Designing a minibinder against a GrpB family protein

The target is a GrpB family protein from Actinomycetes.

Target sequence: MPFPDELGQVVVVEYRPEWPTEFEQLAGRLRQSLAGLAVAVDHVGSTSVPGLPAKDCVDVQVRMDSIDEVRDIPLLAAIGFRCRPEPWNRMEVSAGHHCRKLVFAPPIGARRCNVHLRESTGPNARFALLFRDYLRADETARRSWGAFKQRLALSVPDLSDYGQIKAPATEVLMEGAERWAAATGWQPRDV

Starting binder sequence: GKEEIKELFKKMFRTGDEDLYEEFIELVKEYLKENKGSEFESEEDFYEQFFELADEIDLPIYIFN

Here is the predicted structure of the unmutated complex.
Amino acid sequence: MPFPDELGQVVVVEYRPEWPTEFEQLAGRLRQSLAGLAVAVDHVGSTSVPGLPAKDCVDVQVRMDSIDEVRDIPLLAAIGFRCRPEPWNRMEVSAGHHCRKLVFAPPIGARRCNVHLRESTGPNARFALLFRDYLRADETARRSWGAFKQRLALSVPDLSDYGQIKAPATEVLMEGAERWAAATGWQPRDV
Amino acid sequence: GKEEIKELFKKMFRTGDEDLYEEFIELVKEYLKENKGSEFESEEDFYEQFFELADEIDLPIYIFN
């Protein structure tokens, strides 16, 4: 559920070269706050793929050895990040497994982002890296996915309806990503 | 019922209202207890049953994935 300051219609924009720099600024703050608890801080989602149209919202994944909401929520709250309380922001399904996670919204007025804390060995963390690396590598998949999202946003500007349609389409895309991973020997990278 | 859950979901998403979120969660828990005989042994157990209901009634929960 969006916080009130995050409300709005879905807009998919052309790739912005500033997104990697904005990610690095966010990542620096997150590494400082989480220190050795973070195994890695990854740029993920569509803004991590050069040339891919995306919502202007930077997705960040922090890979953790373990998630502990009593420890982790206050650490990010100290730098103004707001934990999302909903069941779908505390768990997700990946590769047939229920995976624990935490999701944080930025401080009010800060750069729009979603910060995902995921276990480093979890299939959900792997899925995010595979999505990024596949779309970085495959121009046809990248171009087609971008065109799909642009048309979807124009046709369905409501955020909840947009997400409901995009979710199963992402699963279809990711079958191709898994075949690519098998064919190329792709593995998620450590830090 | 199901329609009441769906209407409250839409209302809370459009407003970002935390009080509506708390009302929504209570409504879902009541529905699961009354209609599925549910008991929740843990938060994780509730989440799993919530995901099953959300899929059954087509709640658009995947906005930030």

Nothing here has been measured at the bench: both the structures and the effects on binding are computed predictions.

1. The first trial swaps binder phenylalanine 51 to methionine, isoleucine 61 to valine and asparagine 65 to isoleucine. Phe51, in helix 3, rests on target Pro87, Trp88 and Met91. In the binder's tail, Ile61 meets target Trp88 and Asn65 grazes Lys166. Predicted binding is improved, and this design becomes the reference, the running best that later swaps build on. Met51 keeps Trp88 and Met91, Val61 keeps Trp88, and Ile65 makes only glancing contacts. Binder Glu44, Phe46 and Glu52 newly reach target Arg100, Pro87 and His98, respectively. Helix 3 may be seating better, though no single swap can take the credit.

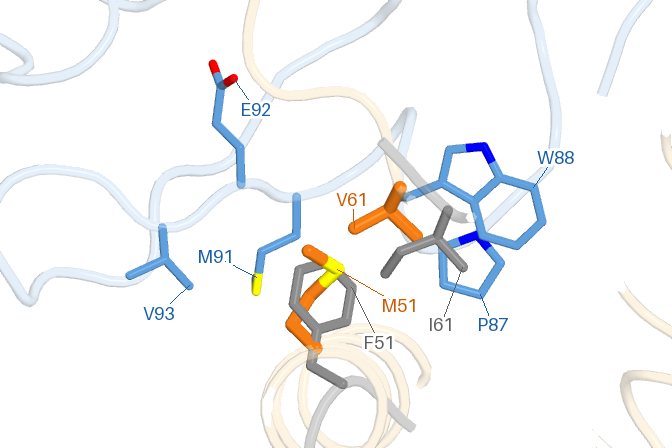
Phenylalanine 51 to methionine and isoleucine 61 to valine by target Pro87, Trp88 and Met91, with old side chains gray, new ones orange and target residues blue. Here and below, any dashes link polar atoms that lie close in one sampled model; the text goes by what most predictions agree on, which may be fewer bonds.

2. Binder phenylalanine 64 goes to arginine, replacing a tail ring that only brushes target Glu92 and Lys166. Predicted binding is essentially unchanged, so the reference stays. Arg64 makes a backbone hydrogen bond with target Arg118, but its charge finds no acidic partner, which may be why it adds little.

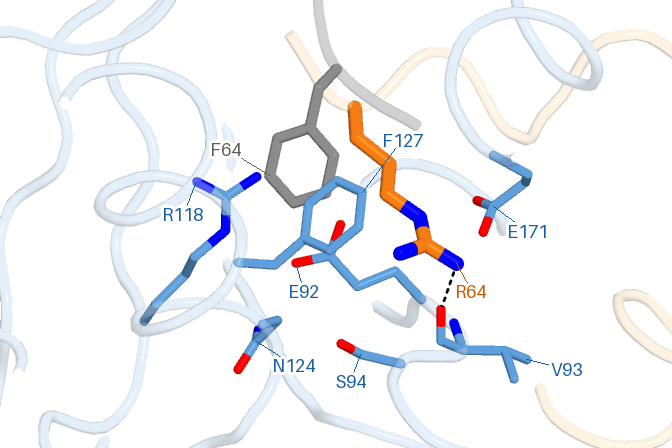
Phenylalanine 64 to arginine, with target Glu92, Arg118 and Phe127.

3. This trial pairs phenylalanine 9 to tyrosine with phenylalanine 64 to arginine. Binder Phe9, in helix 1, lies against target Trp88, while Phe64 is hardly engaged. The result is a poorer predicted binder and is dropped. Tyr9 still meets Trp88. Arg64 hydrogen-bonds to target Asn114 and touches His116, but sits near the like charge of Arg84, and binder Met51 and Glu52 lose target Met91 and His98. Since the arginine alone is neutral, suspicion falls on the added hydroxyl at position 9, or on the combination.

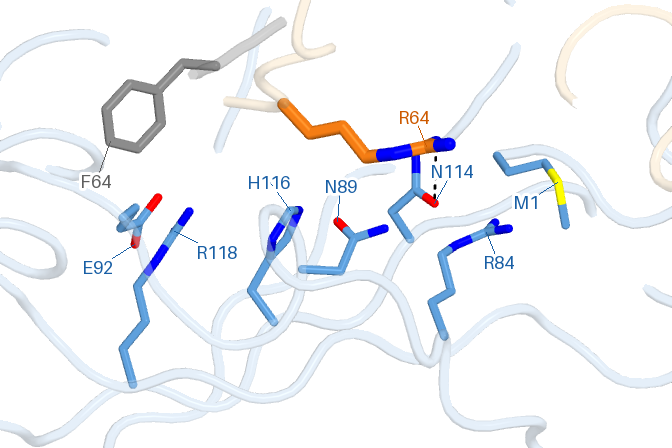
Phenylalanine 64 to arginine, with target Arg84, Asn114 and His116.

4. Three binder swaps come together: phenylalanine 9 to aspartate, phenylalanine 13 to tryptophan and glycine 16 to phenylalanine. Phe9 contacts target Trp88, its helix 1 neighbour Phe13 covers Met1, Pro2, Trp88 and Leu159, and Gly16 in the following loop skims the target's N-terminus. The set is predicted to be tolerated, and the reference stands. Asp9 leaves Trp88, Trp13 holds Met1 and Trp88, and Phe16 settles against target Met1, Pro2, Leu7 and Leu159. The new hydrophobic packing may offset what is given up around Trp88.

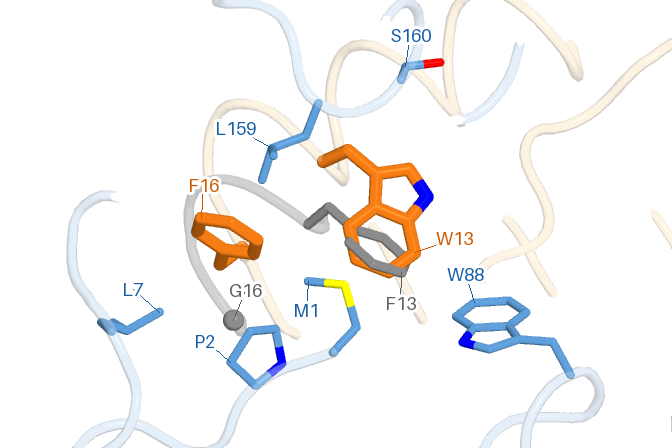
Phenylalanine 13 to tryptophan and glycine 16 to phenylalanine, with target Met1, Pro2, Leu7, Trp88 and Leu159.

5. In binder helix 2, the swap is tyrosine 21 to glutamate. The tyrosine leans on target Met1 and Glu86. This is predicted to destabilize the complex severely and is discarded. Glu21 touches target Pro85 and Glu86 but no longer Met1. The likely cost is twofold: aromatic packing disappears, and a negative charge arrives beside the already negative Glu86.

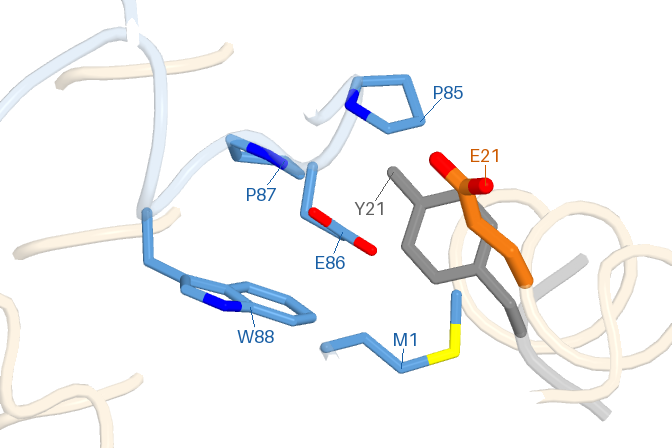
Tyrosine 21 to glutamate, with target Met1, Pro85 and Glu86.

6. Next is phenylalanine 50 to leucine in binder helix 3, where the ring sits against target Pro87 and Trp88. Predicted binding is sharply reduced, so Phe50 stays. Leu50 reaches the same residues, although binder Phe13 loses target Trp88 and Glu44 loses Met91. The local contacts do not explain so large a drop. Plausibly a broad, flat ring fits against proline and tryptophan in a way that a smaller, branched side chain cannot.

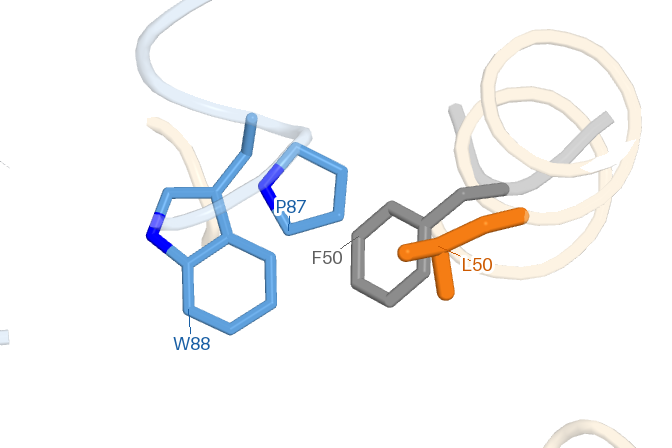
Phenylalanine 50 to leucine, with target Pro87 and Trp88.

7. Swapping glutamate 48 to arginine reverses a charge on binder helix 3, at a position touching target Met91 and His98. The reversal is predicted to be tolerated, but it is not carried forward. Arg48 retains His98 and lets go of Met91. Neither side chain forms a salt bridge with the target, which may explain the indifference to charge.

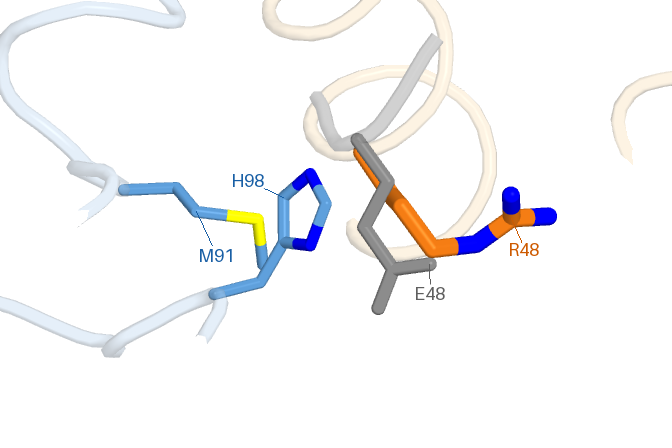
Glutamate 48 to arginine, with target Met91 and His98.

8. Back in the binder's tail, phenylalanine 64 goes to isoleucine, removing the ring that grazes target Glu92 and Lys166. The design is neither a better nor a poorer predicted binder, and the reference is retained. Ile64 has no lasting contact with the target, suggesting that the ring contributes little in this pose.

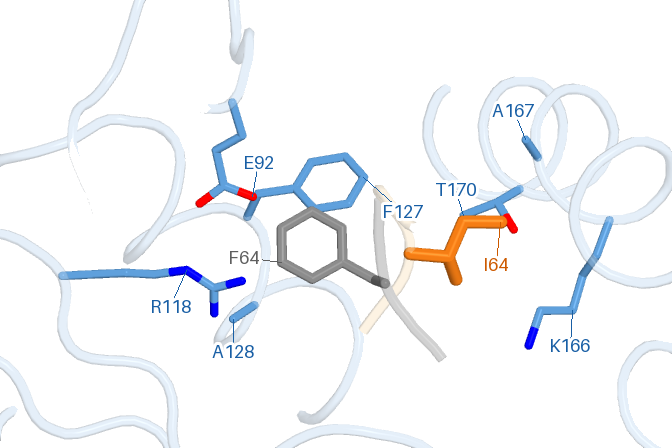
Phenylalanine 64 to isoleucine, with target Glu92, Arg118 and Lys166.

9. Phenylalanine 64 to leucine alters the same binder position, with its faint contacts to target Glu92 and Lys166. Predicted binding is unchanged, as is the reference. Leu64 lies loosely by a different target patch that includes Asp59, Arg84, Asn114 and His116. The end of the tail seems able to wander, with none of these hydrophobic side chains anchoring it.

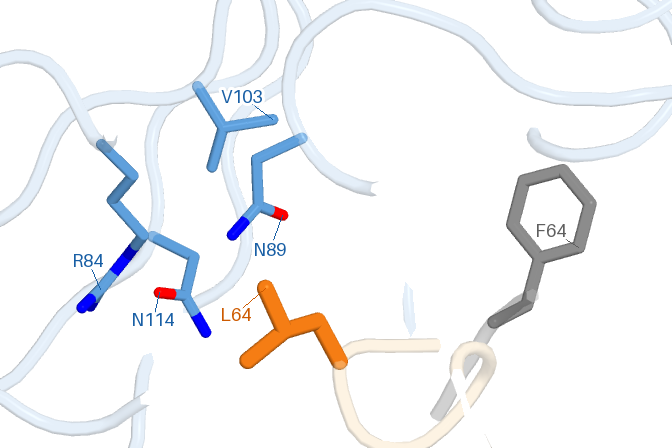
Phenylalanine 64 to leucine, with the old binder overlaid on the new pose, by target Arg84, Asn89, Val103 and Asn114.

10. The swap here is tyrosine 62 to asparagine, at a binder tail position that just skims target Gly163. It is predicted to stabilize the complex and gives the new reference. Asn62 only brushes target Ala167, and binder Pro60 loses target Ser160, so these contacts do not account for the gain. One possibility is that shedding a bulky, underused ring lets the tail settle more easily.

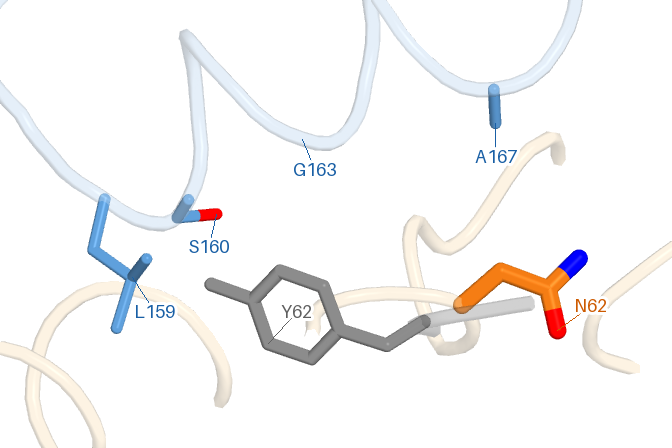
Tyrosine 62 to asparagine, with target Ser160, Gly163 and Ala167.

11. This trial combines aspartate 17 to valine, aspartate 58 to tyrosine and isoleucine 63 to valine, all outside the binder's helices. Asp17 and Asp58 lightly touch target Met1 and Gln164, respectively, while Ile63 nestles against Leu159, Ser160 and Gly163. The combination is predicted to be very damaging and is set aside. Tyr58 gains target Ala167, Pro168 and a hydrogen bond to Glu171, but neither valine holds a contact, and binder Tyr21 slips off target Met1. Losing the Ile63 packing is a reasonable suspect, though the swaps are not separated. New contacts at one position evidently need not improve the whole.

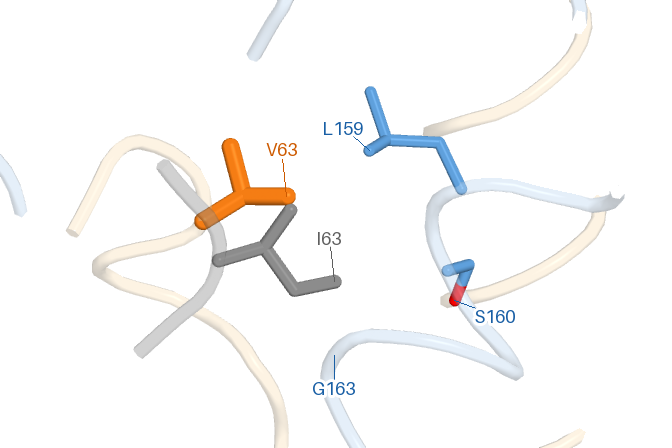
Isoleucine 63 to valine, with target Leu159, Ser160 and Gly163.

12. Binder phenylalanine 13 goes to methionine, along with phenylalanine 64 to arginine. Phe13 touches target Met1, Pro2, Trp88 and Leu159; in the current reference, Phe64 rests on target His116 and has a backbone hydrogen bond with Lys55. The pair is predicted to improve binding, and both swaps enter the reference. Met13 keeps just Met1 and Pro2. Arg64 preserves the Lys55 bond and forms a salt bridge with target Asp59, despite Arg118 nearby, and binder Ile65 gains a backbone hydrogen bond with target Arg112. The salt bridge is an appealing explanation, but the same arginine is neutral in trial 2, so any benefit from it probably depends on Asn62 or Met13.

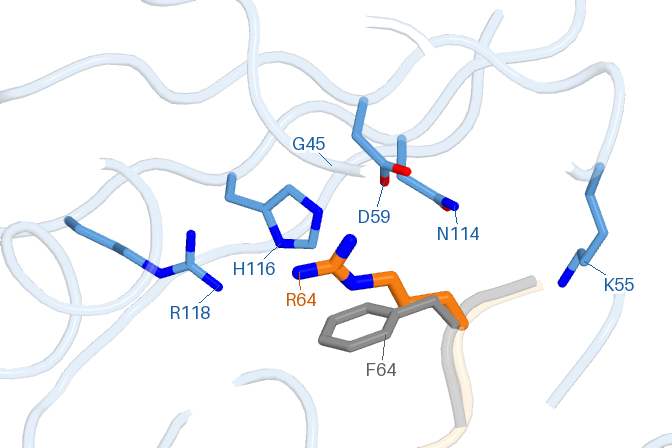
Phenylalanine 64 to arginine, with target Lys55, Asp59, His116 and Arg118.

13. In the binder's tail, proline 60 goes to asparagine and arginine 64 to tyrosine. Pro60 lies on target Gly163 and Gln164, and Arg64 pairs with Asp59. Together the swaps are predicted to impair binding, and neither is kept. Asn60 hydrogen-bonds to Gln164 and Tyr64 to target Arg118, but the salt bridge and the bond between binder Ile65 and target Arg112 are gone. The new hydrogen bonds may not repay those losses, and removing proline could also loosen the tail.

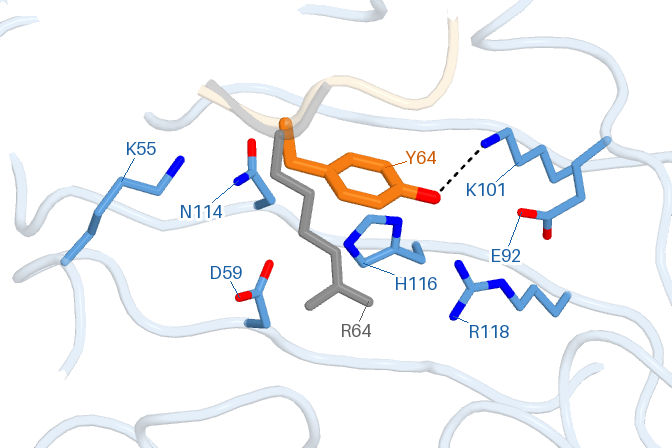
Arginine 64 to tyrosine, with target Lys55, Asp59, His116 and Arg118.

14. The binder takes phenylalanine 24 to tyrosine, isoleucine 25 to leucine and phenylalanine 50 to valine. From helix 2, Phe24 meets target Trp88 and Ile25 meets Pro87, while Phe50 touches both. Predicted binding is reduced, leaving the reference in place. Tyr24 and Leu25 keep their partners, but Val50 falls short of Trp88 and binder Phe46 loses Pro87. Given trial 6, shrinking position 50 is the likeliest cause, although the other swaps may play a part.

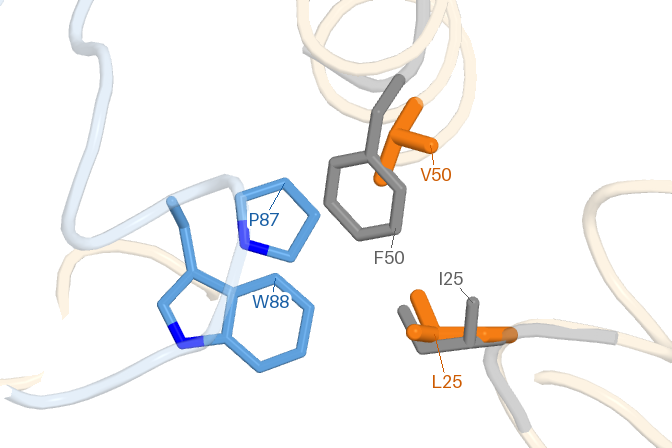
Phenylalanine 50 to valine and isoleucine 25 to leucine, with target Pro87 and Trp88.

15. The swaps are glutamate 18 to aspartate, aspartate 58 to leucine and isoleucine 65 to leucine. Binder Glu18, in helix 2, grazes target Met1, and Asp58 grazes Gln164. The terminal Ile65 now sits among target Met1, Pro2, Glu6 and Arg84, with its backbone bond to Arg112. This is a much poorer predicted binder and is not adopted. The pose shifts: Leu58 and Leu65 make backbone hydrogen bonds with target Gln164 and Lys166, Asp18 stays marginal, and binder Arg64 loses both Lys55 and Asp59. Dislodging the tail probably explains the drop, but which swap causes it is unresolved.

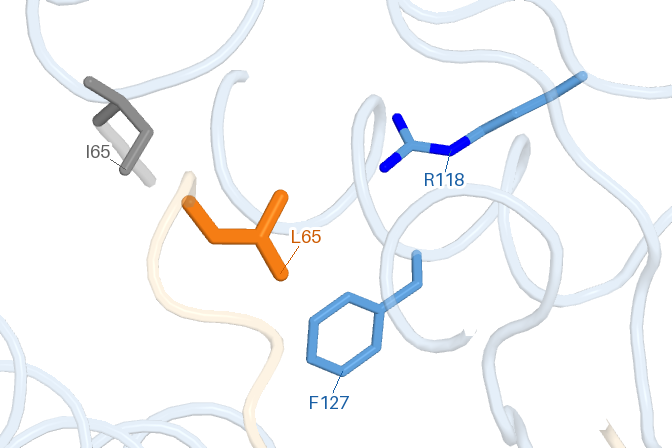
Isoleucine 65 to leucine, with the old binder overlaid on the new pose, by target Arg118 and Phe127.

The best design overall is the one from trial 12, a far better predicted binder than the start, with a confidently modelled interface. It carries Met13, Met51, Val61, Asn62, Arg64 and Ile65.

Final binder sequence: GKEEIKELFKKMMRTGDEDLYEEFIELVKEYLKENKGSEFESEEDFYEQFMELADEIDLPVNIRI

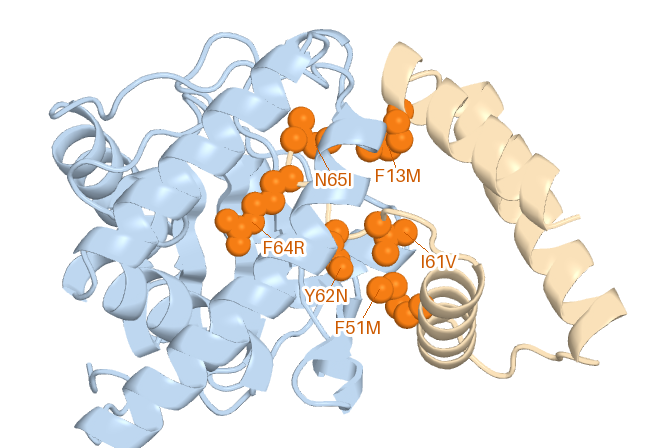
The final complex, with the target pale blue, the binder pale orange and side chains that differ from the start as orange spheres.

The predictions favor a hydrophobic cradle around target Pro87, Trp88 and Met91, built from binder Phe9, Met12, Phe24, Ile25, Phe46, Tyr47, Phe50, Met51 and Val61. The clearest single-swap evidence supports keeping the aromatic ring at binder position 50, along with Tyr21 against target Met1 and Glu86. Binder position 13 accepts several large nonpolar side chains in the combinations tried, and position 48 takes either charge. Binder Lys10 and Arg14 form modelled salt bridges with target Asp161 and Asp158, though no trial tests them.

In the binder's tail, the predictions favor asparagine over tyrosine at 62. With less certainty, because the swaps come in groups, they favor proline at 60, isoleucines at 63 and 65, and arginine at 64 when it can reach target Asp59. They argue against an acid beside target Glu86, a smaller aliphatic side chain at binder position 50, and tail swaps that gain new hydrogen bonds at the expense of existing anchors.